Side-chain replacements in an antibody Fv against bacterial ribosomal protein uL29

The target, large ribosomal subunit protein uL29: MAELKLKEIRRQLREMSDEDLRKEIAANRAALYDMRRQNALHQLKDTAAIRKARRQIARALTILRERELAREREGKK

The starting Fv: VH: EVQLQQSGAELVKPGASVKLSCTASGFTLSSYFIHWVKQRPEQGLEWIGRINPRYGTTRYDPKFQGKATITADTSSNSAYLQVSSLTSEDTAVYYCARQSLLLDILPYWGQGTSVTVSS VL: DIQMTQTTSSLSASLGDRVTISCRASQDIDDYLNWYQQKPDGTVKLLIYYASALHSGVPSRFSGSGSGTDYSLTISNLEQEDVATYFCQQSDSVYFTFGGGTKLEIK

The site was mostly helical, mixing charged residues such as Lys5, Glu8, Asp20, Glu24 and Lys52 with nonpolar ones such as Met16 and Met35. The heavy chain mainly covered Glu8 through Asn28, while the light chain reached Lys5, Met35 and Lys52. Every structure and binding outcome here was computed, not measured. Numbering runs sequentially along each chain. Binder residues are marked heavy or light, and unmarked ones are the target's.

In step 1, the binder carrying heavy Arg54→Asp was predicted to bind less well than the starting design. This CDR-H2 arginine had formed a salt bridge with Asp20. The variant could not be placed reliably, but the replacement probably turned an attraction into a repulsion between carboxylates. The starting sequence remained the working design.

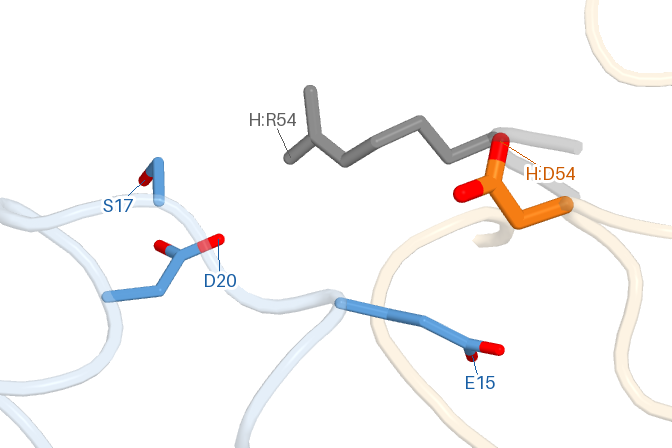
Heavy Arg54→Asp beside target Glu15, Ser17 and Asp20, with the old side chain gray, the new one orange and target residues blue. These views use one predicted model apiece and draw its polar contacts as dashes; the text counts only contacts that most of the models share.

Edited by heavy Leu102→Trp in step 2, the binder was expected to bind less strongly. This CDR-H3 leucine had nestled against Leu13, Met16, Glu24 and Asn28, with its backbone hydrogen-bonded to Glu24 and Gln56. No dependable complex emerged, though a rigid indole may simply have been too large for the space. The leucine stayed.

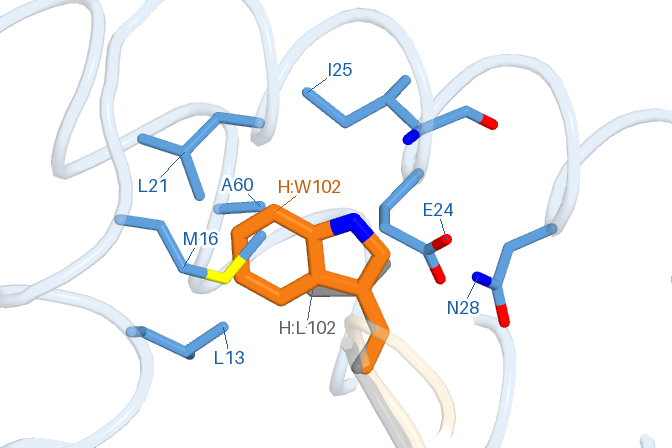
Heavy Leu102→Trp, overlaid on the earlier pose, among target Leu13, Met16, Glu24, Ile25, Asn28 and Ala60.

When light Asp31→Lys was introduced in step 3, the predicted verdict was impairment. The CDR-L1 aspartate had only grazed Ala48 and Lys52, and the variant's position was uncertain. A positive charge near Lys52 could have been unfavorable even without close contact. The replacement was dropped.

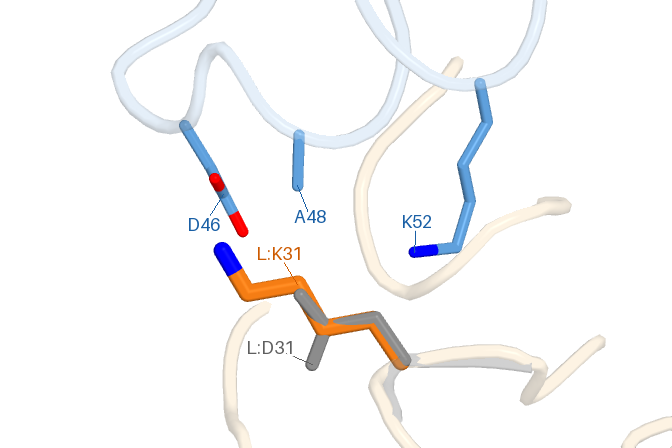
Light Asp31→Lys, overlaid on the earlier pose, near target Asp46, Ala48 and Lys52.

Step 4 combined heavy Leu102→Gln with heavy Leu103→Ser, a pair predicted to reduce affinity. Heavy Leu102 had been well embedded, whereas its neighbor only brushed Asn28 and Gln56. Making both polar plausibly cost CDR-H3 its hydrophobic packing, but there was no trustworthy model and the two effects could not be separated. Neither was kept.

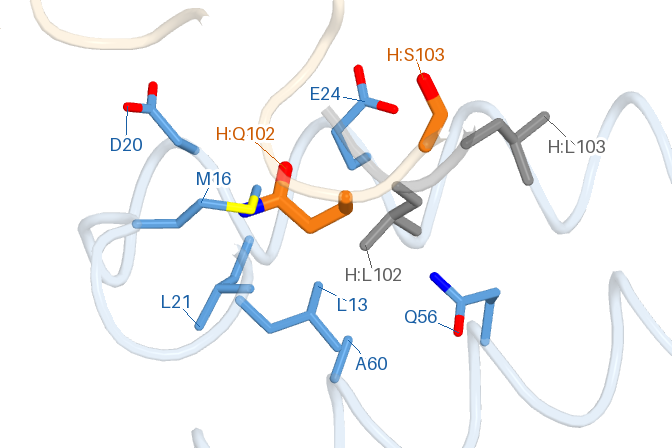
Heavy Leu102→Gln and Leu103→Ser, overlaid on the earlier pose, with target Leu13, Met16, Glu24, Gln56 and Ala60.

In the modelled comparison for step 5, light Tyr50→Gln with light Ser93→Asp bound less favorably than the working design. The CDR-L2 tyrosine had lain against Ala49 and Lys52, and the CDR-L3 serine had made marginal contact with Lys5. The variant's placement was unresolved. Losing a broad aromatic face was a plausible cause, although the aspartate may have contributed, and both were discarded.

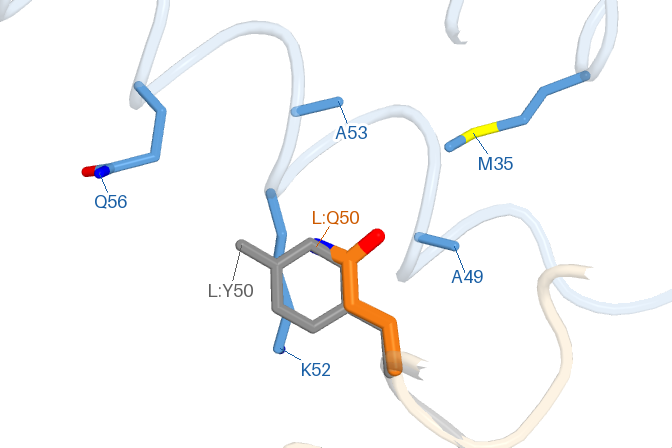
Light Tyr50→Gln, overlaid on the earlier pose, facing target Met35, Ala49, Lys52, Ala53 and Gln56.

Carrying light Ser91→Asp in step 6, the binder was impaired in predicted binding. This CDR-L3 serine had hydrogen-bonded to Lys5 through its backbone, so a carboxylate there might have seemed a natural partner. No convincing arrangement was found, however. Perhaps a larger side chain disturbed the loop that presented that backbone. The serine was retained.

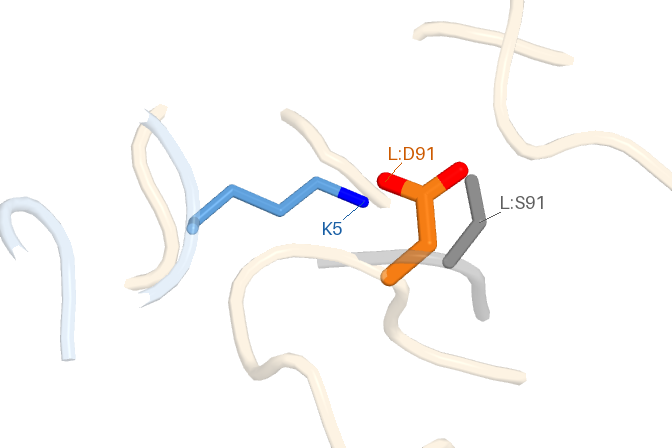
Light Ser91→Asp next to target Lys5.

With light Ser91→Tyr in step 7, the binder was also expected to bind less strongly, and the working design stood. Again, no reliable structure showed what became of the bond to Lys5. An acid and an aromatic had now both fared worse, which suggested that the serine's small size mattered.

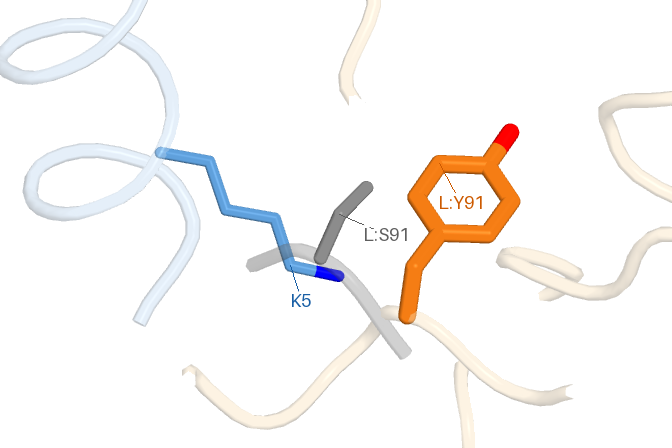
Light Ser91→Tyr next to target Lys5.

Step 8 introduced heavy Leu103→His and light Asp31→Arg, and the computed verdict was weaker binding. Both original residues were peripheral, the leucine near Asn28 and Gln56 and the aspartate near Ala48 and Lys52. The result fitted step 3's hint that positive charge was unwelcome at light position 31, but with two changes and an uncertain complex, that remained an inference. Both were set aside.

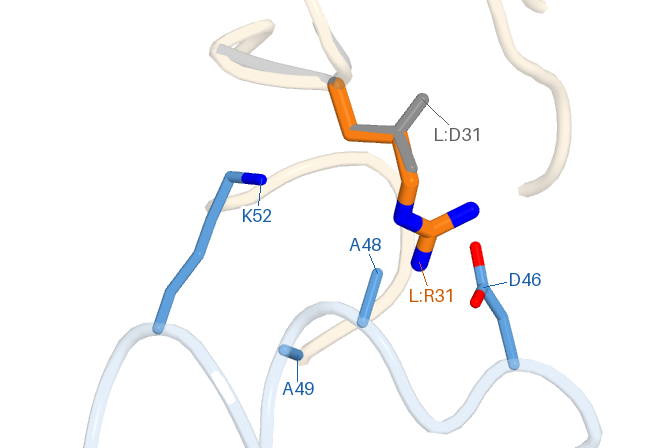
Light Asp31→Arg, overlaid on the earlier pose, near target Asp46, Ala48, Ala49 and Lys52.

Step 9 paired light Ala53→Val with light Asp92→Tyr and was predicted to be strongly affinity-enhancing. The CDR-L2 alanine had scarcely reached Met35 and Ala49, while the branched valine rested against the hydrophobic Met35 and Leu44. In CDR-L3, the aspartate had skimmed Lys5, while the tyrosine lay against Met1 and hydrogen-bonded to the Ala2 backbone.

Elsewhere, heavy Asp104 gained a hydrogen bond to Gln12, light Tyr32 met Lys5 and light Tyr50 met Met35, although light Val94 lost Leu4. Filling out two loose edges probably helped, but neither replacement could be credited alone. Both entered the working design.

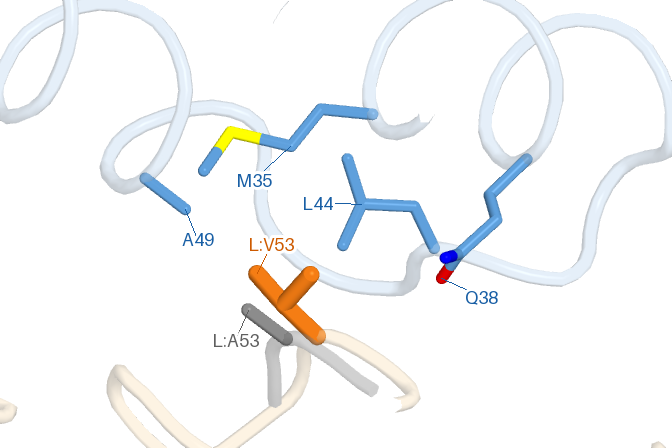
Light Ala53→Val with target Met35, Gln38, Leu44 and Ala49.

In the modelled complex for step 10, heavy Ser100→Gln bound more favorably than the working design and was carried forward. The CDR-H3 serine had hardly touched Glu24, whereas the longer glutamine reached Ala27. Heavy Ser31 also gained a hydrogen bond to Lys23, heavy Leu101 contacted Gln12, and heavy Leu102 gained packing with Gln56 while losing Leu13. The benefit may have come partly from the loop settling differently.

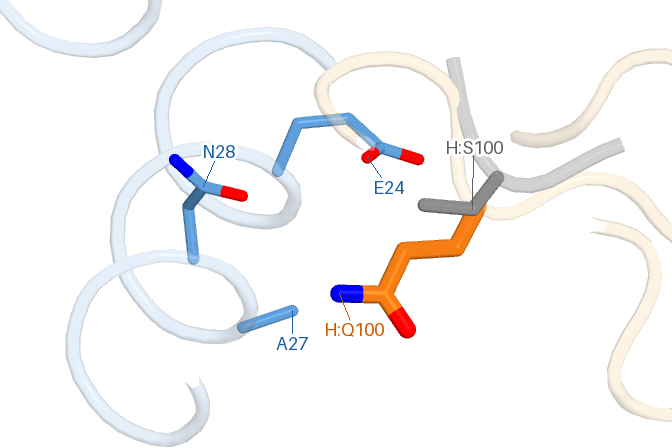
Heavy Ser100→Gln beside target Glu24, Ala27 and Asn28.

Carrying heavy Ser31→Asp in step 11, the binder was greatly impaired in predicted binding. The CDR-H1 serine had hydrogen-bonded to both Asp20 and Lys23. The aspartate made a salt bridge with Lys23 but sat close to the like-charged Asp20, and contacts from heavy Gln100 to Ala27 and light Tyr50 to Ala53 disappeared. Repulsion apparently outweighed the new ion pair, so the neutral hydroxyl stayed.

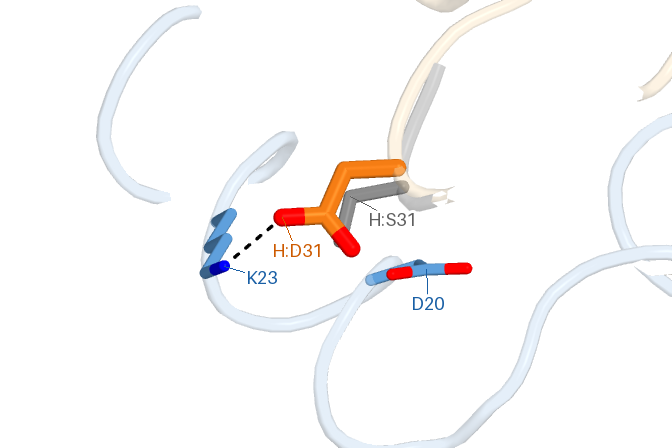
Heavy Ser31→Asp with target Asp20 and Lys23.

Edited by heavy Thr57→Phe and heavy Leu102→Lys in step 12, the binder was expected to bind far less strongly. The CDR-H2 threonine had hydrogen-bonded to Glu15, which a phenylalanine side chain cannot do. The leucine by then sat among Glu24, Ile25, Asn28, Gln56 and Ala60, where a lysine risked burying its charge. Either could have been responsible, and no credible model was obtained. Neither was adopted.

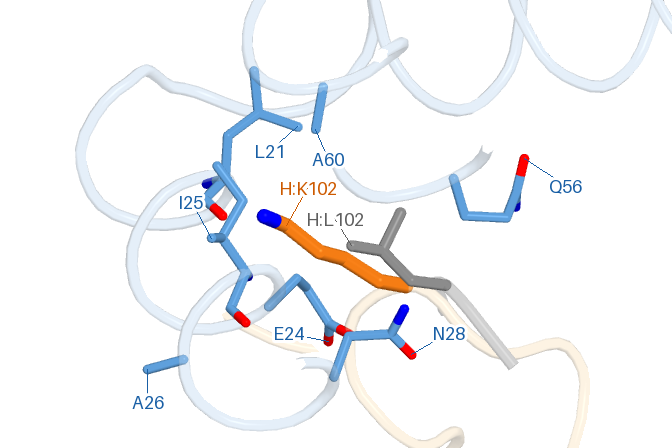
Heavy Leu102→Lys, overlaid on the earlier pose, among target Leu21, Glu24, Ile25, Asn28, Gln56 and Ala60.

When heavy Leu102→Asp was introduced alone in step 13, the predicted verdict was severe impairment. The aspartate kept the backbone bond to Glu24 and touched Ala27 and Asn28, but lost Ile25, Gln56 and Ala60 and brought its charge close to Glu24. Heavy Phe33 and heavy Asn52 also lost contacts with Glu15, and heavy Gln100 left Ala27. Together, the variants here suggested a need for a medium-sized aliphatic side chain, and the leucine remained.

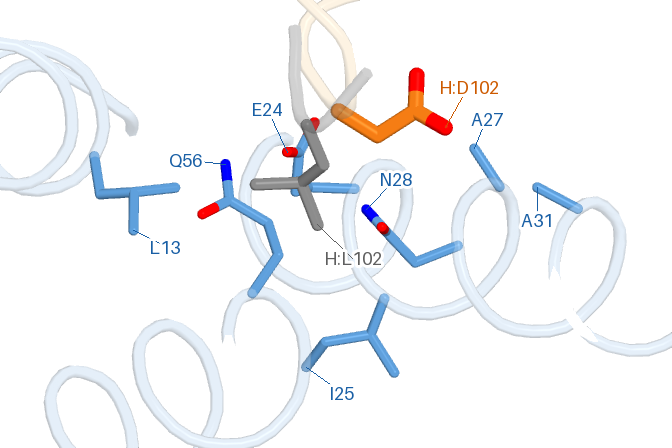
Heavy Leu102→Asp with target Glu24, Ile25, Ala27, Asn28 and Gln56.

Step 14, light Tyr32→Ile, was computed to be affinity-enhancing and joined the working design. The CDR-L1 tyrosine had touched both Lys5 and Lys52, while the isoleucine kept only Lys52. Heavy Arg50 switched its salt bridge from Glu15 to Glu8, moving near the like-charged Arg11. Heavy Thr57 gained packing with Glu15 as heavy Phe33 lost it, and heavy Ser31 released Lys23. These mixed changes did not clearly explain the gain, though the smaller residue may have let the Fv reseat.

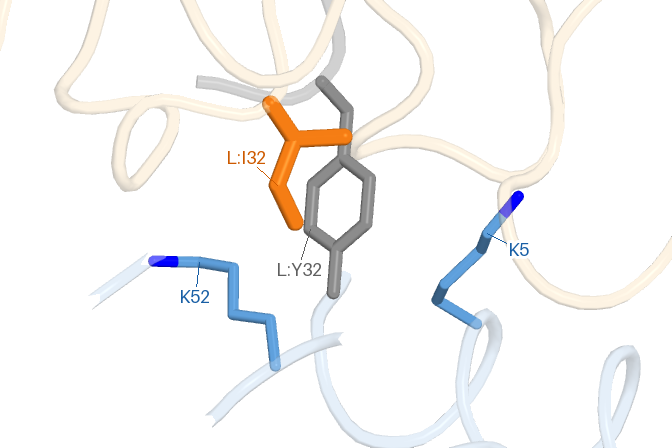
Light Tyr32→Ile with target Lys5 and Lys52.

In the modelled comparison for step 15, light Tyr50→Trp bound about as favorably as the working design. Both rings covered Met35, Ala49, Lys52 and Ala53, so the extra bulk found no new partner. Heavy Gln99 gained a hydrogen bond to Gln12, but heavy Leu102 lost Ile57, heavy Leu103 lost Asn28, and light Asp30 lost its salt bridge with Lys52. The tyrosine was kept.

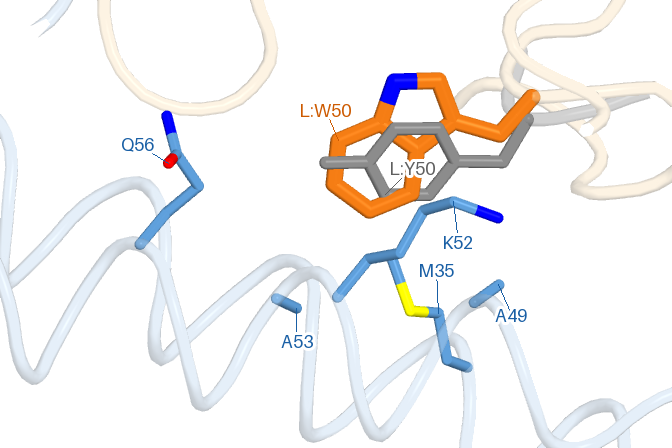
Light Tyr50→Trp against target Met35, Ala49, Lys52, Ala53 and Gln56.

The best design overall came from step 14 and carried heavy Ser100→Gln plus light Tyr32→Ile, Ala53→Val and Asp92→Tyr. Its interface was confidently modelled, and it was predicted to bind far better than the start.

The final Fv: VH: EVQLQQSGAELVKPGASVKLSCTASGFTLSSYFIHWVKQRPEQGLEWIGRINPRYGTTRYDPKFQGKATITADTSSNSAYLQVSSLTSEDTAVYYCARQQLLLDILPYWGQGTSVTVSS VL: DIQMTQTTSSLSASLGDRVTISCRASQDIDDILNWYQQKPDGTVKLLIYYASVLHSGVPSRFSGSGSGTDYSLTISNLEQEDVATYFCQQSYSVYFTFGGGTKLEIK

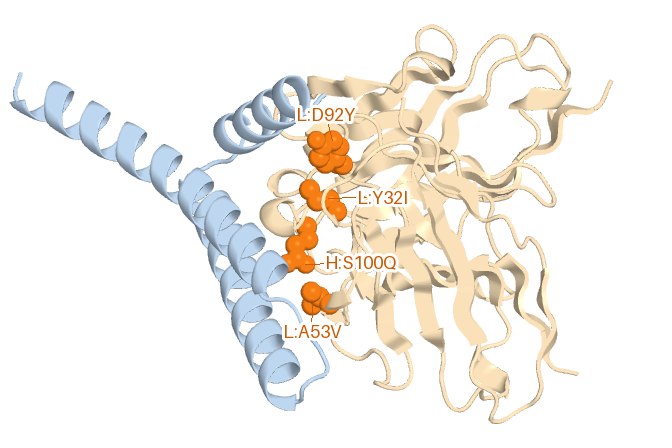
The final complex, with the target pale blue, the binder pale orange and side chains that differ from the start as orange spheres.

For this target, the predictions favored an aliphatic anchor at heavy Leu102, reaching Ile25, Ile57 and Ala60 and flanked by heavy Leu101 and Leu103. On the light chain, they favored an aromatic at position 50 over Met35 and Lys52, and the compact light Ile32 against Lys52. Peripheral positions rewarded added reach: heavy Gln100, and light Val53 together with light Tyr92. Of those three, only the valine, against Met35 and Leu44, remained an evident contact in the final model.

Around that packing, the predictions favored heavy Arg54 and neutral heavy Ser31 facing Asp20, a small light Ser91 by Lys5, and the native light Asp31. Salt bridges from heavy Arg50 and Arg59 to Glu8, heavy Asp104 to Lys5 and light Asp30 to Lys52 also supported the modelled interface, though those residues were never varied. They argued against acids facing Asp20 or Glu24, positive charge at light position 31, larger side chains at light position 91, and bulky or polar replacements for heavy Leu102.